User: The target is a DUF4290 domain-containing protein from the Bacteroidota/Chlorobiota group: MSYDRDILDRKVGRNAQLFAQAIARLDTARARFPYLRILVCLIEKAHPEWTRPEPRPRRVARLAEKMSGGALCPEEVAAVAQARDDERSPRSNGQKVKR

The starting antibody Fv is: VH: QVQLQQSDAELVKPGASVKISCKASGYTFTNYQIHWAKQKPEQGLEWIGYIYPGDGTTKYNEKFKGKATLTADKSSSTAYMQLNSLTSEDSAVYFCKRYHHSHWGQGTTLTVSS VL: DIQMTQSPASLSVSVGETVTITCRASENINYFLAWYQQKQGKSPQLLVYAANILEDGVPSRFSGSGSGTQYSLKINSLQSEDFGSYYCQHLFSLPETFGGGTRLEIK

Modelled complex:
Amino acid sequence: MSYDRDILDRKVGRNAQLFAQAIARLDTARARFPYLRILVCLIEKAHPEWTRPEPRPRRVARLAEKMSGGALCPEEVAAVAQARDDERSPRSNGQKVKR
Amino acid sequence: QVQLQQSDAELVKPGASVKISCKASGYTFTNYQIHWAKQKPEQGLEWIGYIYPGDGTTKYNEKFKGKATLTADKSSSTAYMQLNSLTSEDSAVYFCKRYHHSHWGQGTTLTVSS
Amino acid sequence: DIQMTQSPASLSVSVGETVTITCRASENINYFLAWYQQKQGKSPQLLVYAANILEDGVPSRFSGSGSGTQYSLKINSLQSEDFGSYYCQHLFSLPETFGGGTRLEIK
């Protein structure tokens, strides 16, 4: 049952849409958080061109909402996108001086 | 345009029950959680719980378990909160709000008076 | 439960001043924070979500910041329509607790 008209974003694909829908059934943001980090990563890697003035977390959040049929809160997804960026910082390796 | 219309203010006696409604329009009712909050002037806002109308899932703040019961009617796009065994501590303004948190009902004032 | 400590509880300021309201969470809430404005007799209105993203239609004089357990809402060049109450809420786990609120009054 995979039809092209059911795919909302061809770069992310149908499996990511099904994943978004499954994540949305988890009860709390804490429960969804590790899985939303994966989904956000997939969306961001599929859309490196999202460099317009509108914040990228907002764009990612809008797509995740659509992929889940409205069940995922875009405000939550945007927060996950910001937290993921913090976690991927190389700061624990001590290689970069930062002001 | 998204709108949440709550039922009118209620004046009730202690020990009674009340059912506050929250009628949704302008969006697909079953796609979004409806959250409820209580506001007393001296206590600010308290989160009561939510219902997801799509599958009927409810979650409650432990403080309100047994006090509040959340339901939804898909056919009328209306969420309900029933408050039981009312006391003067239940006198407050009660709000419904849609998940995305950008859309709140206008509030329903409950006064519990002997 | 995650407790939210909001400060100050009230603030008396003049139009044109800049104010900062803070919320401290008892544990990491990972940017899962919203700010609301509530005018007397009205419903709260979303100003900021994801800690620092302005809701559409909110003036740019509002800004949110913070991470981890410490978050702030800043209002630059206060306007007369900005007086009212402000609340934070974490959205990371249940219960989704509100801060105690800040009443912003005209000096």

How does it sit?

Expert: All structures and binding changes here are computed, not measured. Numbering runs sequentially along each chain, and residues without a chain label are the target's.

Light-chain Y31 and F32 lie against the helix around A79, while light-chain F92 covers A29, R30 and F33. Heavy-chain Y99 and H100 meet C73, and heavy-chain K59 pairs with D27.

User: Following heavy-chain H100→I and light-chain F92→E, how does binding compare with the start?

Expert: It is predicted to be far worse, so the start remains our template, the best design so far. The histidine touches C73 and P74, and the phenylalanine covers a partly nonpolar patch that may suit glutamate poorly. The variant cannot be placed reliably, and either swap could be responsible.

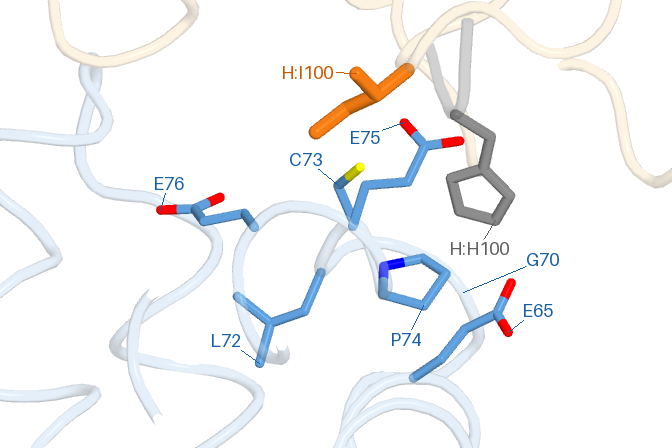
Heavy-chain H100→I overlaid on the template's pose near C73 and P74, with the old side chain gray, the new orange and target residues blue. Each close-up shows one of several predicted models, with close polar atoms joined by dashes; the discussion ignores those that don't recur across predictions.

User: Do heavy-chain N31→Y and light-chain Y31→D raise binding?

Expert: They don't; predicted binding is flat. The new tyrosine trades a hydrogen bond to G69's backbone for contact with G69 and G70. The aspartate gives up contacts from A79 to D86 and puts like charge beside D86. That looks costly, so the contacts don't readily explain the tie.

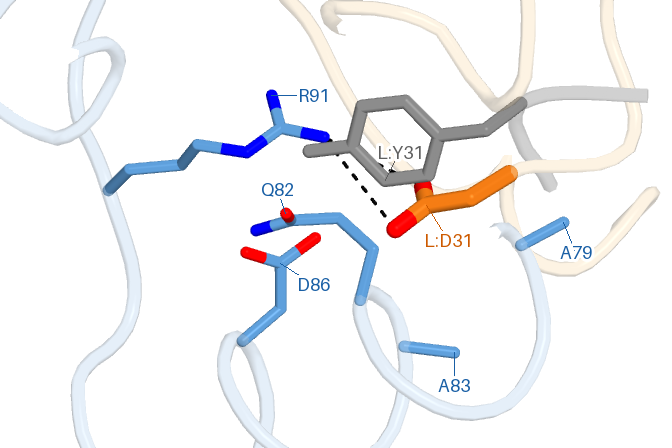
Light-chain Y31→D beside A79, Q82, A83 and D86.

User: Is binding impaired by light-chain F92→S alone?

Expert: Yes, severely, in the prediction, and no dependable pose emerges. Serine is probably too small and polar to replace the ring against A29, R30 and F33.

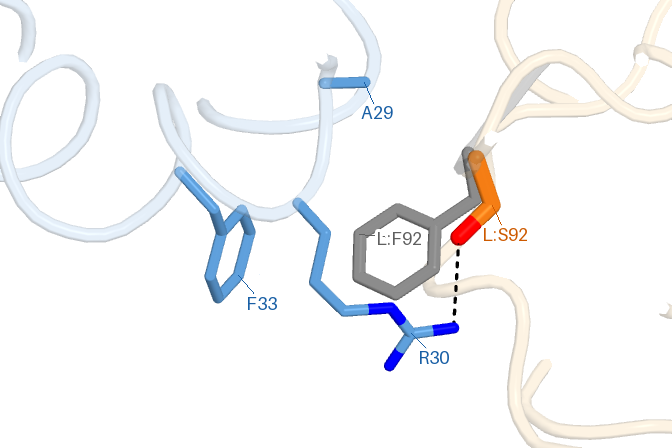
Light-chain F92→S beside A29, R30 and F33.

User: After light-chain L91→A, how does the binder compare with the template?

Expert: It is expected to bind comparably. Both side chains only graze A29, suggesting leucine contributes little. Nearby contacts shift without net benefit.

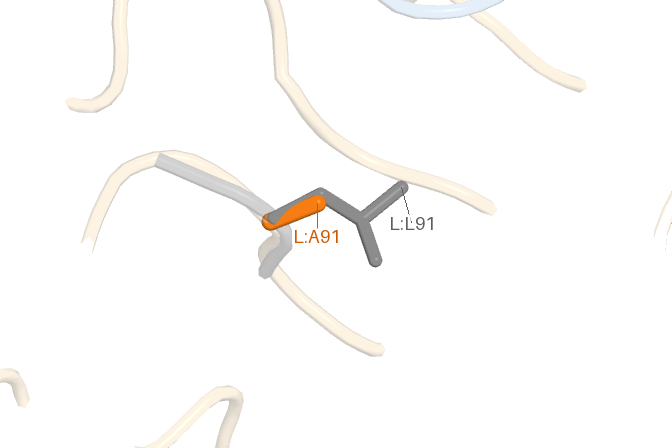
Light-chain L91→A, with no target residue close enough to draw.

User: Say whether heavy-chain Y32→H with light-chain Y31→K raises binding.

Expert: It does in the model, and this becomes the template. Lysine keeps contact with Q82 and replaces tyrosine's hydrogen bond to D86 with a salt bridge, while light-chain I53 also reaches Q82. The histidine merely brushes G70. Charge pairing is a plausible cause, though neither swap is tested alone.

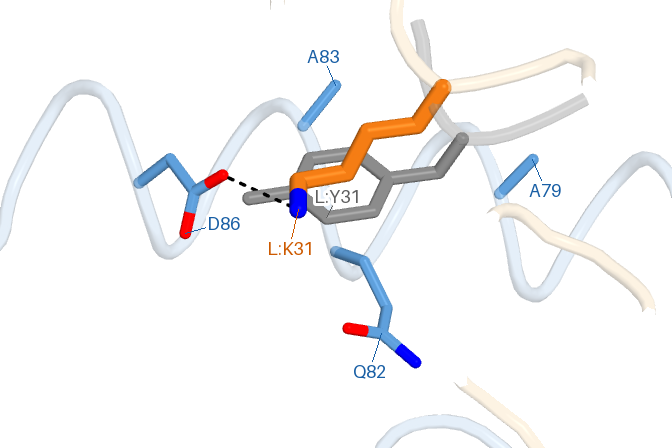
Light-chain Y31→K beside Q82 and D86.

User: Is binding impaired by heavy-chain H32→Y with light-chain N30→Y?

Expert: Yes, computed binding falls. The restored heavy-chain tyrosine hydrogen-bonds to E65 and meets G70, while the light-chain tyrosine touches F33 just as asparagine does. These contacts leave the decline unexplained.

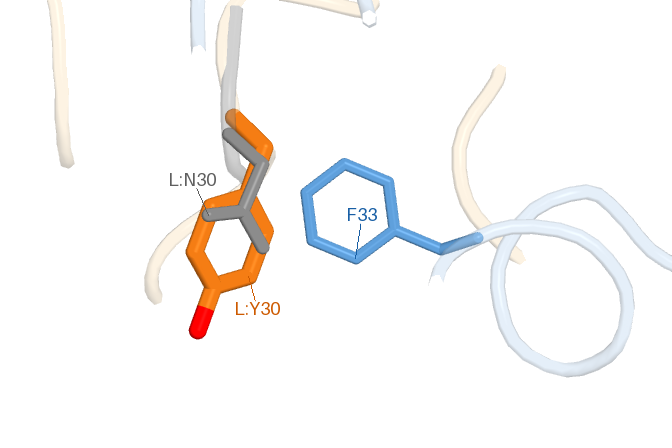
Light-chain N30→Y beside F33.

User: Following light-chain F92→P and S93→V, how does binding compare?

Expert: It is predicted to be far worse, with no trustworthy pose. Both original residues touch R30, and the phenylalanine also bonds to it backbone to backbone. Proline lacks an aromatic ring and an amide hydrogen and may distort the loop, though valine could contribute too.

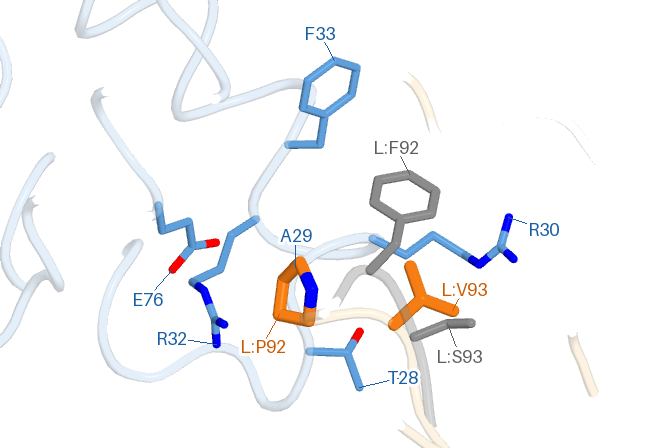
Light-chain F92→P and S93→V overlaid on the template's pose near A29, R30 and F33.

User: Do heavy-chain Y99→F and light-chain S93→F raise binding?

Expert: They don't; they lower predicted binding. Removing the tyrosine's hydroxyl preserves contact with C73 but forfeits hydrogen bonds to R32 and E76. That may outweigh the light-chain ring's added contact with T28 and a new bridge from heavy-chain D55 to R25, but this trial cannot separate the swaps.

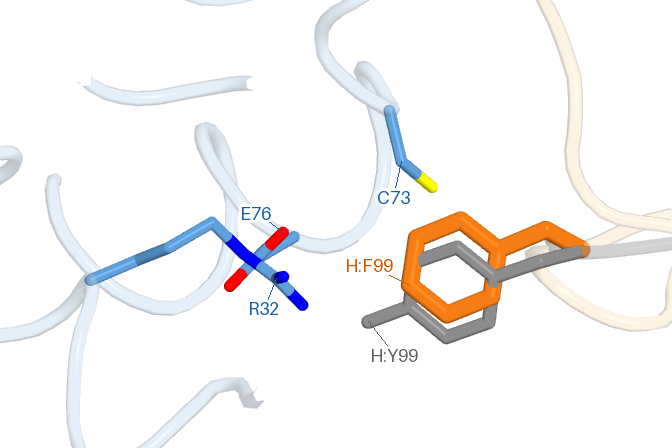
Heavy-chain Y99→F beside R32, C73 and E76.

User: Is binding impaired by light-chain L91→F?

Expert: Not at all; modelled binding is enhanced, and the swap joins the template. Where leucine only skims A29, phenylalanine rests against E76. The larger ring probably fills space that neither leucine nor alanine reaches.

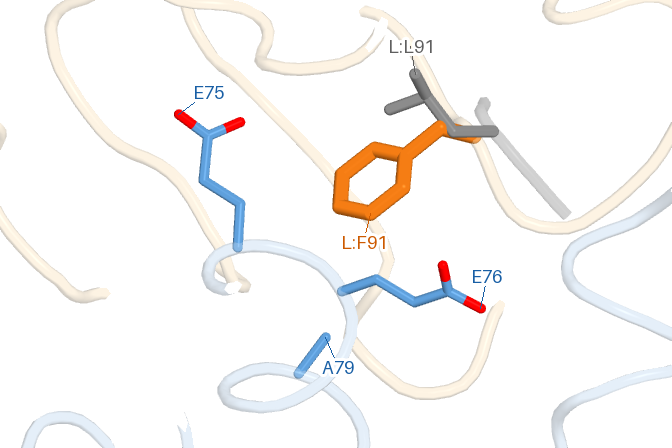
Light-chain L91→F beside E75, E76 and A79.

User: With light-chain F32→K and S93→E, how does the binder compare?

Expert: It is expected to bind far worse, and its placement is uncertain. The phenylalanine sits among A29, F33, E76, A79 and V80, while the serine hardly reaches R30. Burying lysine in that mostly nonpolar site may be costly, although glutamate's share is unknown.

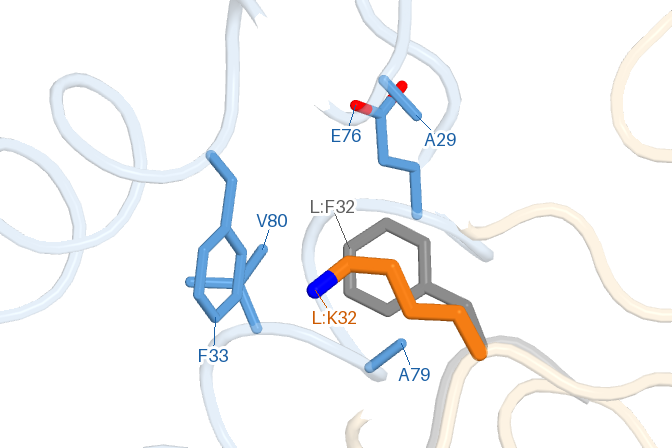
Light-chain F32→K overlaid on the template's pose among A29, F33, E76, A79 and V80.

User: Say whether light-chain F92→Y raises binding.

Expert: It doesn't; computed binding drops. Tyrosine keeps the backbone bond to R30 and the contacts with R30 and F33, so these don't explain the hydroxyl's cost.

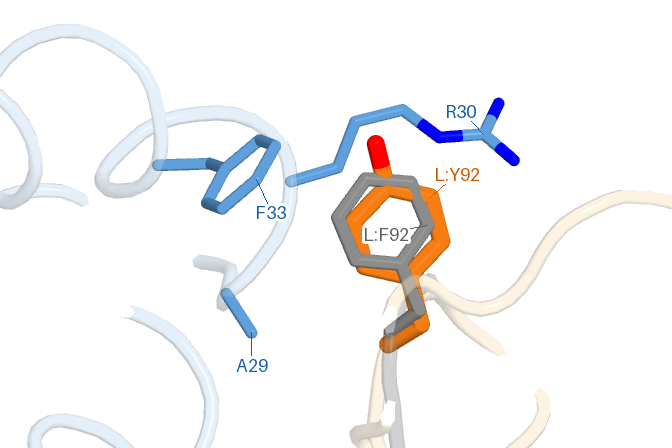
Light-chain F92→Y beside A29, R30 and F33.

User: Is binding impaired by heavy-chain N31→I and Q33→H?

Expert: No, it is predicted to be preserved, and the template stands. Isoleucine exchanges the hydrogen bond to G69 for contact with G70 and A71. Histidine, like glutamine, scarcely meets D27, and heavy-chain K59 loses its salt bridge there. Gains and losses may cancel.

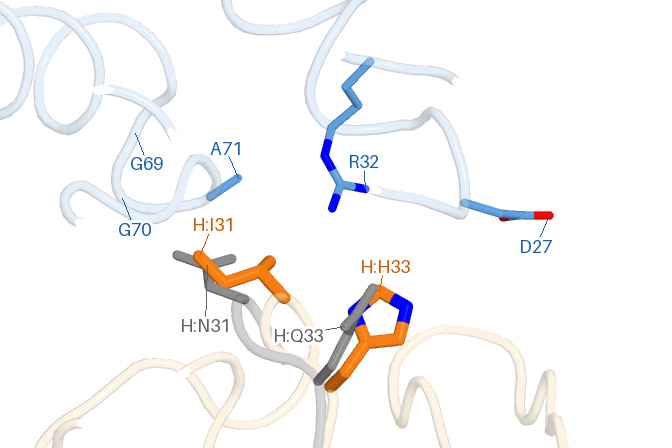
Heavy-chain N31→I and Q33→H near D27, R32, G69, G70 and A71.

User: Following heavy-chain Y52→R, how does binding compare?

Expert: It is comparable in the model, so the swap isn't kept. Arginine forms a salt bridge with D27 where tyrosine makes no lasting contact. Perhaps this adds little because heavy-chain K59 already pairs with D27.

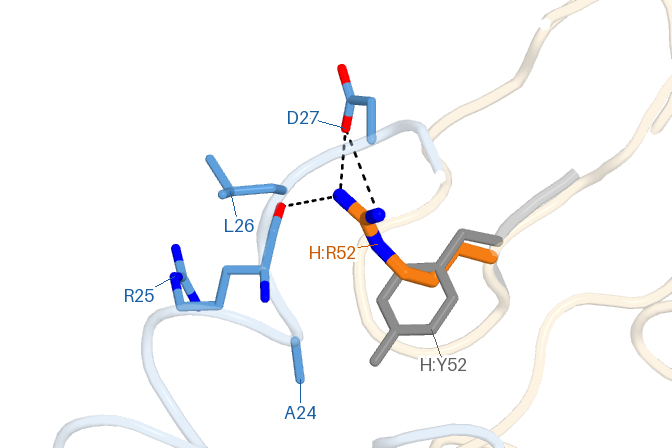
Heavy-chain Y52→R near R25 and D27.

User: Do heavy-chain H100→S and light-chain F32→V raise binding?

Expert: They do, by prediction, and both enter the template. Each smaller residue touches less: serine only grazes C73, P74 and E75, and valine retains just A79. However, light-chain K31 gains A79 and A83, and light-chain F92 regains A29. Trimming may let neighbors settle closer, though neither swap can be credited alone.

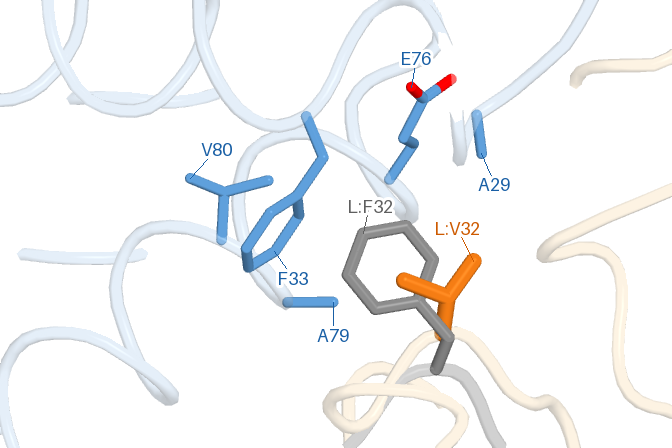
Light-chain F32→V among A29, F33, E76, A79 and V80.

User: Is binding impaired by light-chain D56→S and F92→Y?

Expert: No, modelled binding holds, and the template is unchanged. Serine loses aspartate's salt bridge to R58, while tyrosine keeps the ring's contacts and adds a backbone bond to A29. These may offset each other, and tyrosine's effect may depend on its surroundings.

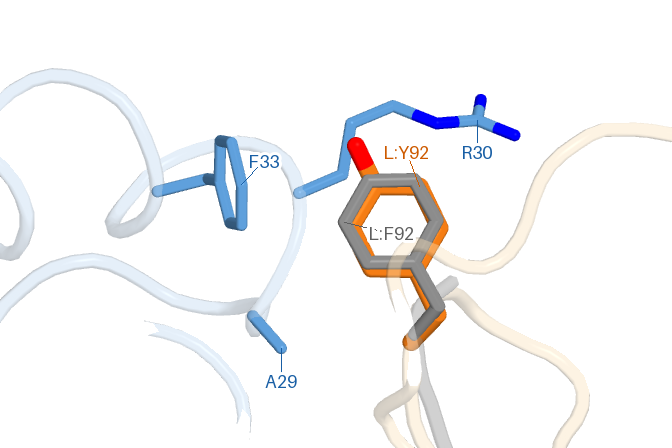
Light-chain F92→Y near A29, R30 and F33.

User: Which design is best overall?

Expert: It carries heavy-chain Y32→H and H100→S with light-chain Y31→K, F32→V and L91→F: VH: QVQLQQSDAELVKPGASVKISCKASGYTFTNHQIHWAKQKPEQGLEWIGYIYPGDGTTKYNEKFKGKATLTADKSSSTAYMQLNSLTSEDSAVYFCKRYSHSHWGQGTTLTVSS VL: DIQMTQSPASLSVSVGETVTITCRASENINKVLAWYQQKQGKSPQLLVYAANILEDGVPSRFSGSGSGTQYSLKINSLQSEDFGSYYCQHFFSLPETFGGGTRLEIK

It is predicted to bind far better than the start, with a confidently modelled interface.

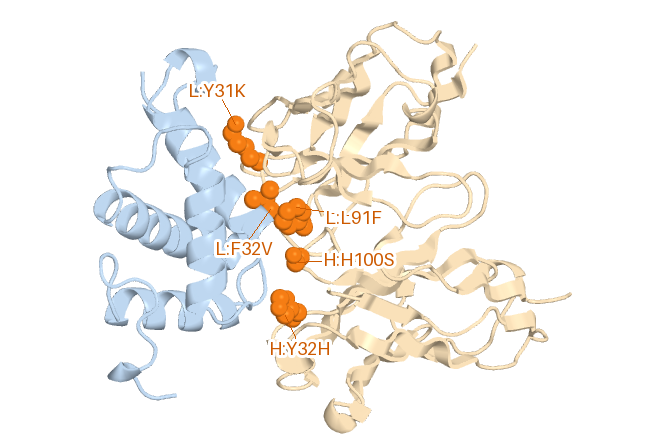
The final complex, with the target pale blue, the binder pale orange and side chains that differ from the start as orange spheres.

User: What does this target want from a binder?

Expert: The predictions favor an interface led by the light chain. Single swaps support light-chain F92, an aromatic ring over A29, R30 and F33, and light-chain F91, large enough to reach E75 and E76.

Paired swaps suggest a positive light-chain K31 facing D86, a nonpolar light-chain V32 against A79, and heavy-chain Y99 with its hydroxyl bonding to R32 and E76. Heavy-chain H32 beside G70 and a small heavy-chain S100 accompany the gains. Salt bridges to D27, R30 and R58 complete the interface, though another to D27 brings no predicted benefit.

The predictions argue against small, charged or proline replacements for light-chain F92, where even tyrosine shows no advantage. Less certainly, they disfavor lysine at light-chain position 32, tyrosine at light-chain position 30, and removing the hydroxyl of heavy-chain Y99.